# Fitting a nanobody to a DUF3850 domain

How do you grip a surface where opposite charges sit beside greasy rings? That is the problem posed by this site on a DUF3850 domain-containing protein from Syntrophaceae. Lysine, arginine, aspartate and glutamate share the space with aromatic and aliphatic side chains, and a binder has to accommodate them all.

Target sequence: MRHELKTDGDVFQAVLDGRKTYELRFDDRDYKIDDELLLREVKYTGEEMRNGKPLVYTGSAILVRVTHILRGPAYGLMEGWVIMSIIRAVKDSQE

Starting nanobody: QVQLVETGGGLVQAGGSLRLSCAASGNIDSDIILGWFRQAPGKQRELVAAIKYDGSPFYADSVKGRFTISRDNTKGSVYLQMNSLKPEDTAVYYCAAFDRSWSPGALDYWGRGTQVTVSS

Backbone model:
Amino acid sequence: MRHELKTDGDVFQAVLDGRKTYELRFDDRDYKIDDELLLREVKYTGEEMRNGKPLVYTGSAILVRVTHILRGPAYGLMEGWVIMSIIRAVKDSQE
Amino acid sequence: QVQLVETGGGLVQAGGSLRLSCAASGNIDSDIILGWFRQAPGKQRELVAAIKYDGSPFYADSVKGRFTISRDNTKGSVYLQMNSLKPEDTAVYYCAAFDRSWSPGALDYWGRGTQVTVSS
């Protein structure tokens, strides 16, 4: 399964640089190991969009694959939330 | 500016019911999840229930079968029907709106909270 996710610019850059190797989210999609996440960079943060800025995608995206899932409740992670280990998917994404 | 405003809290005897309402000002897109969290004194805030734009709910195990969440996408409102209340449900209840892709530990927006007190 491939999931498209809005990603703030600073978080997007951290994934791109290999500094952020996880994704923390509410599991509204029933994420599974080997699912793909298409992280799409957005121009405005969620707070900016709630304050009236439009949803604007920059055109940049990173494809990652889920390799492990920690499901809450555990270690302060709330029930219903997950931490997913992610790796960059195959180089030269066709999308 | 987006605001979330909770109403419907109060004092109720154990076994009783309350209905919480939350109104959001601003545009709520189809990616935003609306939910209810609660925080009792000395405890961390915990998820109670959440609901997707399509109406699919999630409930914490502690409230399954007793609480029902619903949303009105036209008004941007979310509701929590709380039945069979117990003293351990006593907490401040917060309405929240959150997107699916954001940074660790972040919830995007919170209401000010409404007190629910369940007496034994």
């Amino acid at each position: 399964m491939r999931h498209e996710l809005k990603t703030d610019g600073d978080v997007f850059q951290a994934v791109l640089d290999g500094r952020k190797t996880y994704e923390l989210r509410f599991d509204d999609r029933d994420y599974k190991i080997d699912d793909e996440l298409l992280l799409r960079e957005v121009k405005y943060t969620g707070e900016e969009m709630r304050n009236g800025k439009p949803l604007v995608y920059t055109g940049s995206a990173i494809l990652v694959r889920v390799t492990h899932i920690l499901r809450g409740p555990a270690y302060g992670l709330m029930e219903g939330w997950v931490i997913m280990s992610i790796i960059r998917a195959v180089k030269d994404s066709q999308e | 500016q987006v605001q979330l405003v909770e109403t419907g809290g109060g004092l109720v005897q154990a076994g009783g019911s309350l209905r919480l309402s939350c109104a959001a000002s601003g545009n709520i897109d189809s990616d935003i999840i609306l939910g209810w969290f609660r925080q009792a004194p000395g405890k961390q805030r915990e998820l109670v229930a959440a609901i997707k734009y399509d109406g699919s709910p999630f409930y914490a195990d502690s409230v399954k079968g007793r609480f029902t969440i619903s949303r009105d996408n036209t008004k941007g409102s979310v509701y929590l029907q709380m039945n069979s209340l117990k003293p351990e449900d006593t907490a401040v209840y917060y309405c929240a709106a959150f997107d699916r892709s954001w940074s660790p530990g972040a919830l995007d927006y919170w209401g000010r909270g409404t007190q629910v007190t369940v007496s034994s």

Nothing here has been assayed: every structure and every effect on binding is a model's prediction. At each step, a script makes one or two swaps in the incumbent, the best design so far. Residues are numbered sequentially along each chain, not by an antibody scheme.

## CDR2, CDR3 and the strands they face

What is our best estimate for lysine 52 to asparagine, in CDR2: stronger binding, weaker or the same? Stronger, by this estimate. The lysine lies against the target's Asp28 and hydrogen-bonds to its backbone, whereas asparagine only grazes it. In CDR3, Ser101 gains a hydrogen bond to target Arg29, and Arg100 loses a backbone bond to target Arg25. These mixed changes don't clearly explain the gain, but Asn52 joins the incumbent.

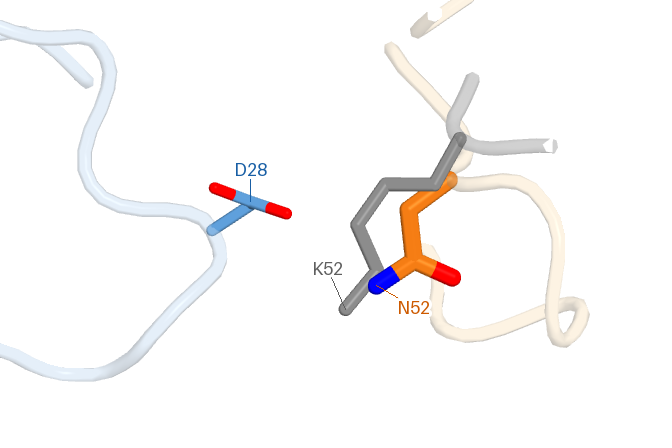
Lysine 52 to asparagine beside target Asp28, with the old side chain gray, the new one orange and target residues blue. Throughout, dashed lines are the polar contacts of just the one model drawn; the text goes by what most predictions agree on, which may be fewer bonds.

How does serine 101 to aspartate, in CDR3, look for binding? Promising: predicted binding improves. Serine makes backbone hydrogen bonds with the target's Lys6 and Arg25, and also bonds to Arg29. Aspartate keeps the backbone links, nestles against Leu5 and Lys6, and forms salt bridges with Lys6 and Arg29. The binder's Arg100 also gains a backbone bond to Arg29. A negative charge between positive ones is the likely benefit, and Asp101 stays.

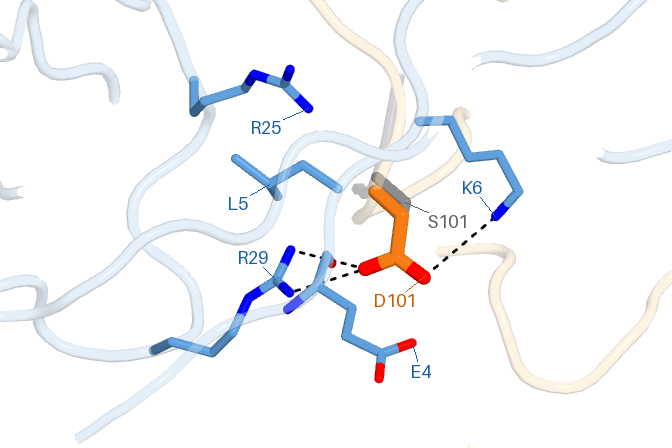
Serine 101 to aspartate among target Leu5, Lys6, Arg25 and Arg29.

Is it deleterious to combine asparagine 52 to tyrosine in CDR2 with leucine 107 to glutamate in CDR3? Yes, severely, in the prediction. The model cannot place this binder reliably, so there are no new contacts to read. Leu107 normally rests on the target's helix at Gly46, Met49 and Arg50, where a charge may be costly to bury. The bulky tyrosine near target Asp28 could equally be responsible.

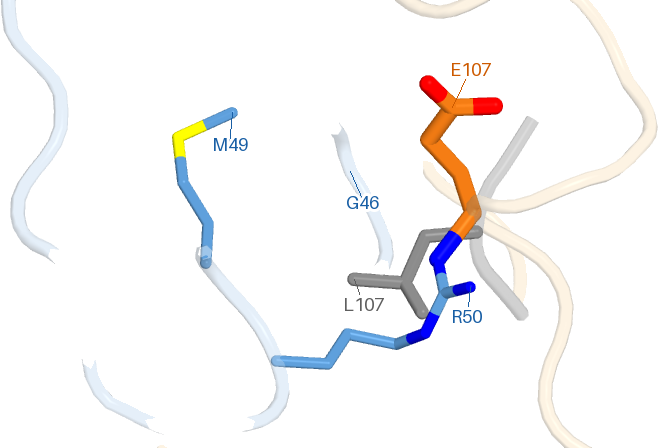
Leucine 107 to glutamate beside target Gly46, Met49 and Arg50.

What is the verdict on phenylalanine 98 to tryptophan with alanine 106 to tyrosine, both in CDR3? Beneficial, as modelled. Tryptophan meets the same target rings as phenylalanine, Phe26 and Trp81, with a broader face. Alanine has no lasting target contact, while Tyr106 makes a backbone hydrogen bond with target Arg50. Either swap could supply the gain, and both are carried forward.

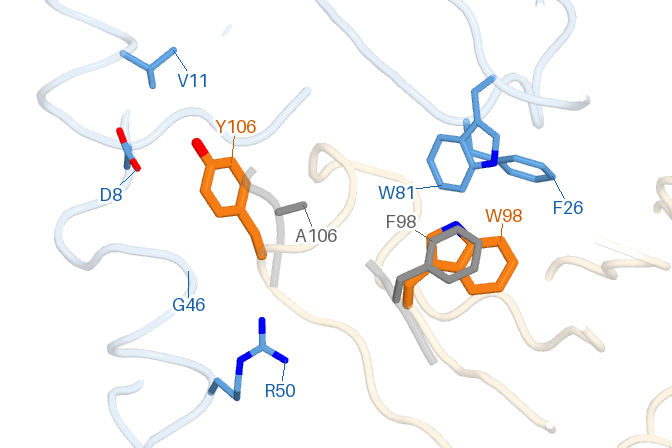
Phenylalanine 98 to tryptophan and alanine 106 to tyrosine, with target residues including Phe26, Arg50 and Trp81.

## CDR2 and the target's Phe26

Does binding get worse or better with proline 57 to alanine, in CDR2? Most likely neither, the model says. Neither residue keeps up any contact with the target, and the loop seems to manage without proline's rigidity. The incumbent retains Pro57.

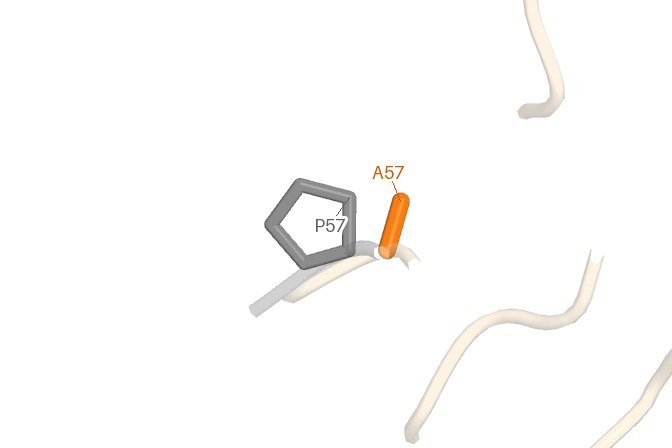
Proline 57 to alanine, with no target residue near enough to draw.

Would alanine 50 to methionine with phenylalanine 58 to leucine, both in CDR2, strengthen, weaken or preserve binding? Weaken it greatly, by this estimate. In the incumbent, both residues touch the target's Phe26, and Phe58 also covers Glu79 and Gly80. The variant has no dependable bound arrangement. Methionine may crowd a tight space, or leucine may be a poor substitute for a flat ring; this step cannot separate the two.

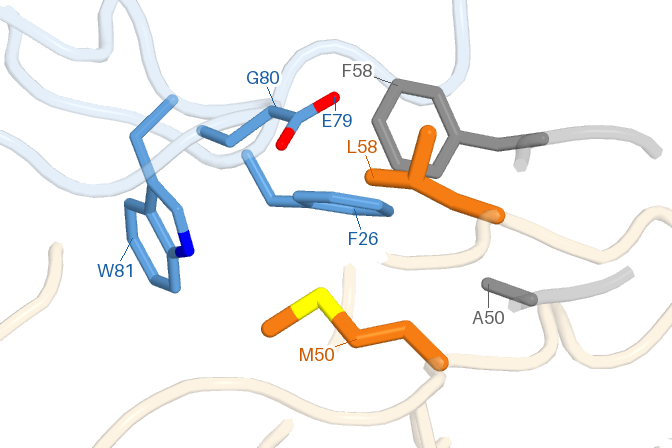
Alanine 50 to methionine and phenylalanine 58 to leucine near target Phe26, Glu79, Gly80 and Trp81.

## CDR3 at the Asp28 loop

How does arginine 100 to glutamine look? Poor: predicted binding deteriorates sharply. Arginine leans on the target's Asp28 and forms a salt bridge with it, despite the like charge of Arg29 nearby. Glutamine keeps only the backbone bond to Arg29. Apparently the pairing with Asp28 is worth much more than any relief from repulsion.

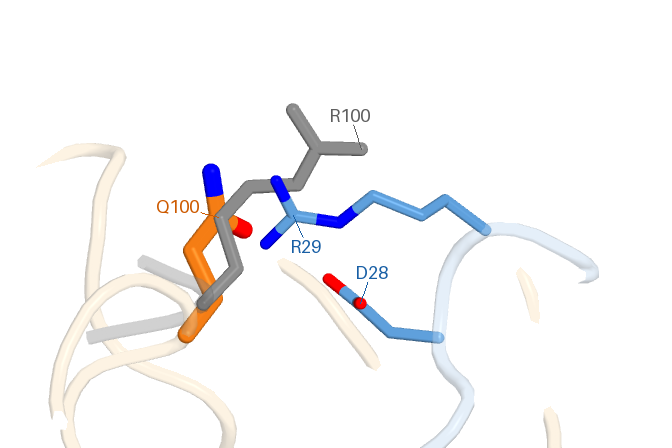
Arginine 100 to glutamine beside target Asp28 and Arg29.

Is arginine 100 to leucine, together with proline 104 to phenylalanine, deleterious? Yes, the computed loss is large. Leucine still touches target Asp28, but the salt bridge and the backbone bond to Arg29 disappear. Phe104 keeps proline's contact with target Trp81 and trades Leu24 for Met78, while the binder's Trp102 shifts from target Thr7 to Gly46. The glutamine result makes the missing charge a suspect, though this pair cannot prove it.

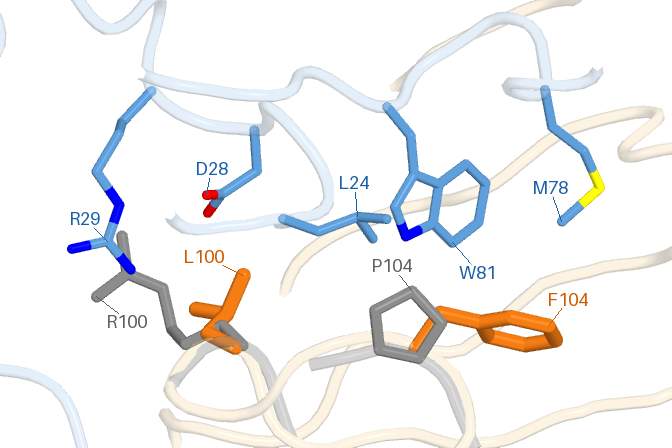
Arginine 100 to leucine and proline 104 to phenylalanine, with target Leu24, Asp28, Arg29, Met78 and Trp81.

## CDR3 from the helix to Lys6

And the verdict on leucine 107 to tryptophan? Detrimental, the model predicts. Leucine fits against Gly46, Met49 and Arg50 of the target's helix, while tryptophan reaches only Met49. The larger side chain touches less, probably because its rigid rings cannot settle where the branched leucine does.

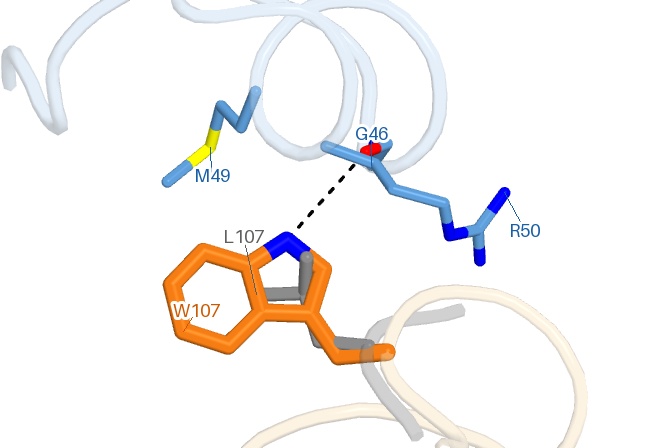
Leucine 107 to tryptophan against target Gly46, Met49 and Arg50.

Does aspartate 101 to tryptophan make binding worse or better? Much worse, in the model. Tryptophan keeps the backbone bonds to the target's Lys6 and Arg25 and lies across Glu4, Leu5 and Arg29, but it cannot form salt bridges. The binder's Arg100 and Ser103 also lose hydrogen bonds to the target, although Trp102 gains one. Added surface seems a poor exchange for a well-placed charge.

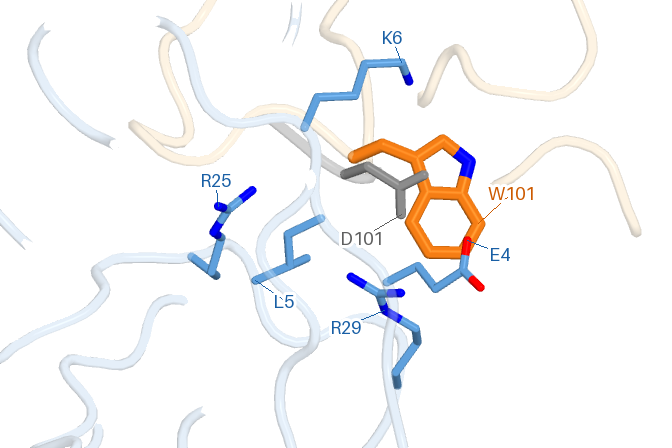
Aspartate 101 to tryptophan among target Glu4, Leu5, Lys6, Arg25 and Arg29.

What should we expect from aspartate 108 to tyrosine: stronger binding, weaker or no change? Weaker, by this estimate. Aspartate holds the target's Arg50 through a salt bridge and a backbone hydrogen bond. Tyrosine gives these up and meets Trp81 instead, and the binder's Ser103 loses its bond to the backbone of target Leu24. The aromatic contact apparently cannot repay those polar losses.

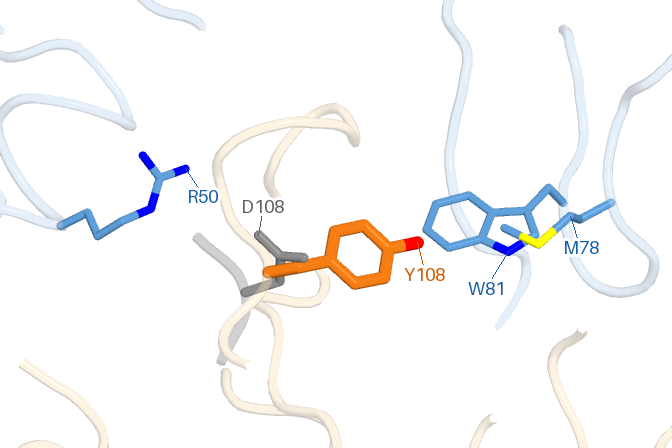
Aspartate 108 to tyrosine near target Arg50, Met78 and Trp81.

## CDR3 opposite Lys6

How does aspartate 99 to isoleucine look for binding? Poor, with a steep predicted decline. Aspartate sits against the target's Lys6 in a salt bridge, while isoleucine finds no lasting partner. The binder's Arg100 and Asp101 lose contacts too, and new hydrogen bonds from Trp102 to target Asp8 and Arg25 do not rescue it. Asp99 may help position this whole stretch of loop.

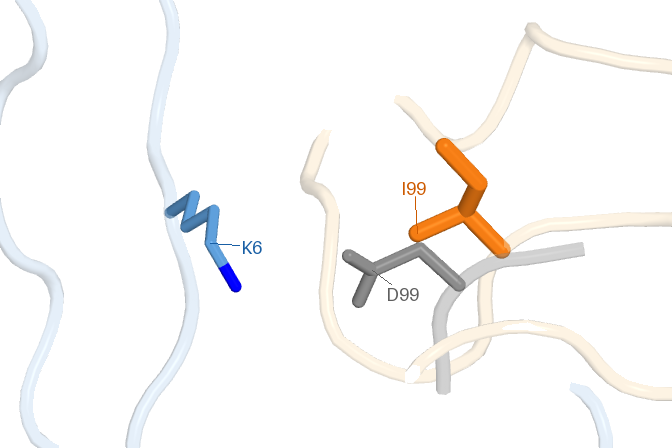
Aspartate 99 to isoleucine beside target Lys6.

Is aspartate 99 to glutamate deleterious? Yes, and heavily so in the prediction. The charge is the same, but with an extra methylene the side chain only brushes target Lys6, and the salt bridge is gone. The binder's Trp102 gains a backbone bond to target Arg25 and leaves Thr7. Charge alone seems insufficient without the right reach.

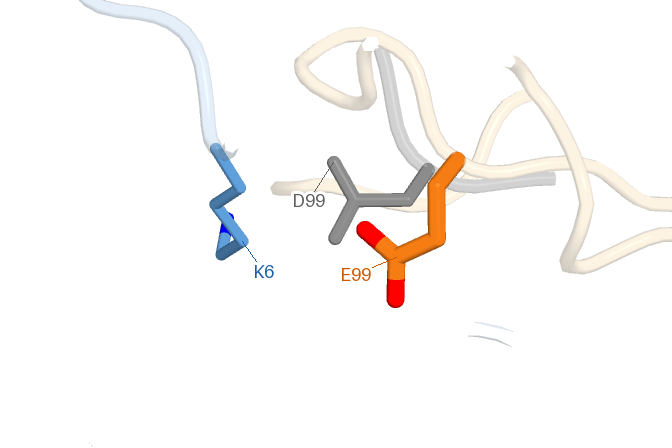
Aspartate 99 to glutamate beside target Lys6.

What is the verdict on aspartate 99 to asparagine? Strongly detrimental, as modelled. This swap keeps the shape and removes the charge, and contact with target Lys6 again becomes marginal. Trp102 shifts as it does with glutamate, while the binder's Ser103 and Tyr106 lose their bonds to target Leu24 and Arg50. Together, these swaps suggest that the position needs both aspartate's length and its charge.

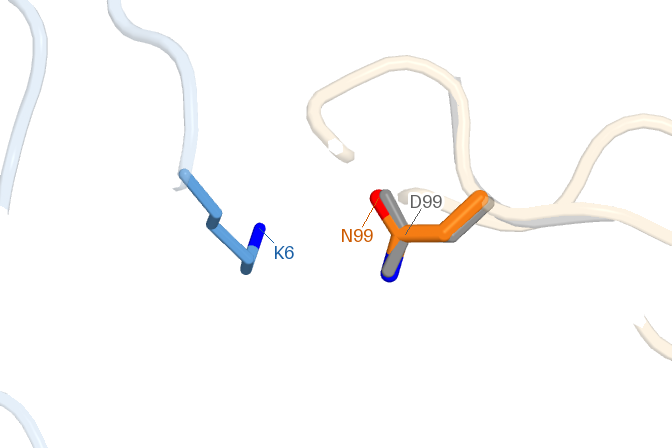
Aspartate 99 to asparagine beside target Lys6.

## CDR3 between Asp28 and Trp81

Is binding worse or better with arginine 100 to leucine alone? Far worse, most likely. The model finds no convincing way to seat the binder, and leucine has no charge to offer target Asp28. This swap is enough to produce a large predicted loss without the accompanying Phe104, which supports the case for the salt bridge.

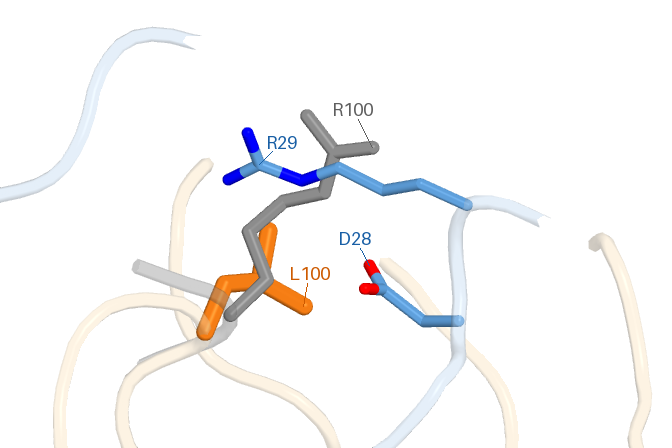
Arginine 100 to leucine beside target Asp28 and Arg29.

Does proline 104 to tryptophan strengthen, weaken or preserve binding? It preserves it, by this estimate. Tryptophan keeps proline's contacts with the target's Leu24 and Trp81 and adds Met78. There appears to be room for a large ring here but no clear reward, so the incumbent keeps its proline.

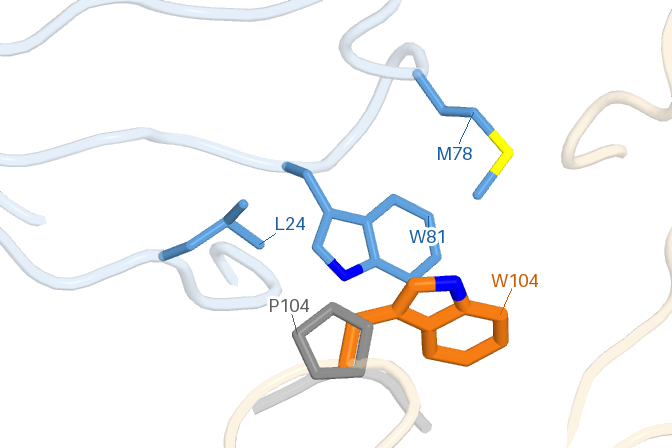
Proline 104 to tryptophan against target Leu24, Met78 and Trp81.

## CDR1 and CDR3 around Lys6

How does aspartate 31 to leucine in CDR1 look when paired with aspartate 101 to tyrosine? Very poor: predicted binding falls a long way. Both aspartates form salt bridges with the target's Lys6, and Asp101 also pairs with Arg29. With neutral replacements, the binder's placement is too uncertain to interpret. Given the tryptophan result at 101, tyrosine could account for the loss, so Asp31's own contribution remains unknown.

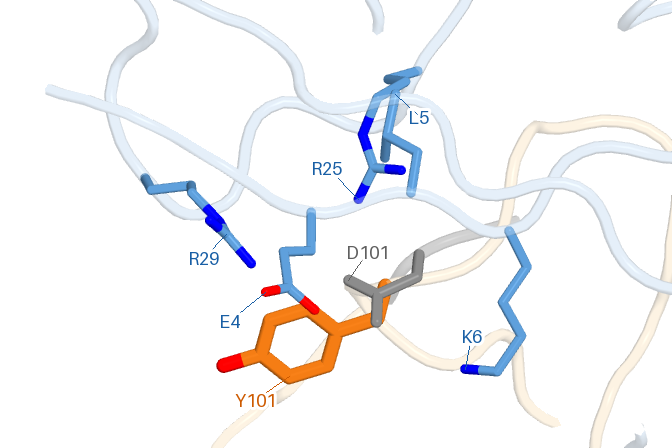
Aspartate 101 to tyrosine among target Glu4, Leu5, Lys6, Arg25 and Arg29.

Is aspartate 99 to tryptophan deleterious? Yes, though the predicted loss is smaller than for the other swaps here. Tryptophan abandons target Lys6 and rests on Arg50. The binder's Asp101 loses its own salt bridge to Lys6 and its bond to Arg25, while Arg100 and Trp102 pick up hydrogen bonds to the target. The Arg50 contact may offer partial compensation, but aspartate remains preferred.

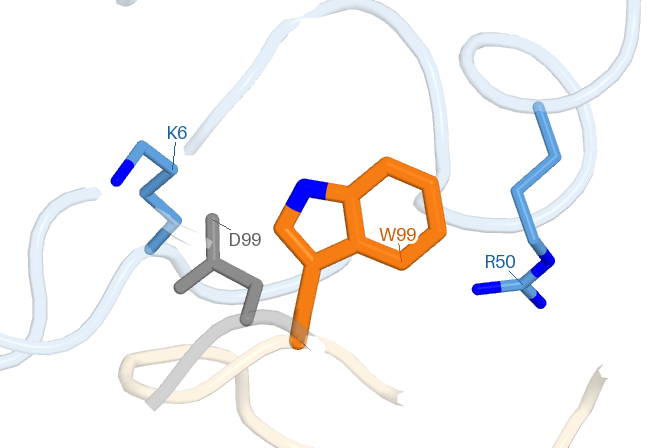
Aspartate 99 to tryptophan with target Lys6 and Arg50.

## The whole interface

The best design overall carries lysine 52 to asparagine, phenylalanine 98 to tryptophan, serine 101 to aspartate and alanine 106 to tyrosine. Its predicted binding is far better than the starting nanobody's, although the modelled interface is only moderately confident.

Final sequence: QVQLVETGGGLVQAGGSLRLSCAASGNIDSDIILGWFRQAPGKQRELVAAINYDGSPFYADSVKGRFTISRDNTKGSVYLQMNSLKPEDTAVYYCAAWDRDWSPGYLDYWGRGTQVTVSS

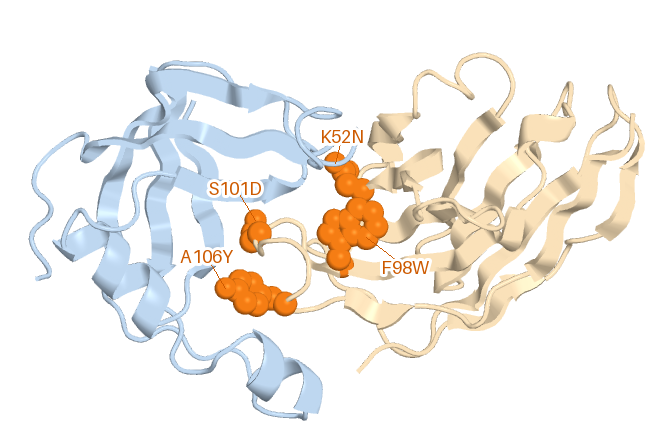
The final complex, with the target pale blue, the binder pale orange and side chains that differ from the start as orange spheres.

What does this target want? The predictions favor precisely placed charges along CDR3: aspartate at 99 for the target's Lys6, arginine at 100 for Asp28, aspartate at 101 for Lys6 and Arg29, and aspartate at 108 for Arg50.

Around those charges, they favor hydrophobic side chains that fit. Leucine at 107 suits the target's helix, and Trp98 meets the target's Phe26 and Trp81, though its benefit cannot be separated from that of Tyr106. The binder's Ala50 and Phe58 are best left in place against Phe26, with the caveat that they are only tested together. Asparagine is preferred to lysine at 52, while 57 tolerates alanine and 104 tolerates tryptophan.

Above all, the predictions argue against trading a CDR3 salt bridge for bulk, enlarging Leu107 to tryptophan, or assuming that glutamate or asparagine can stand in for Asp99.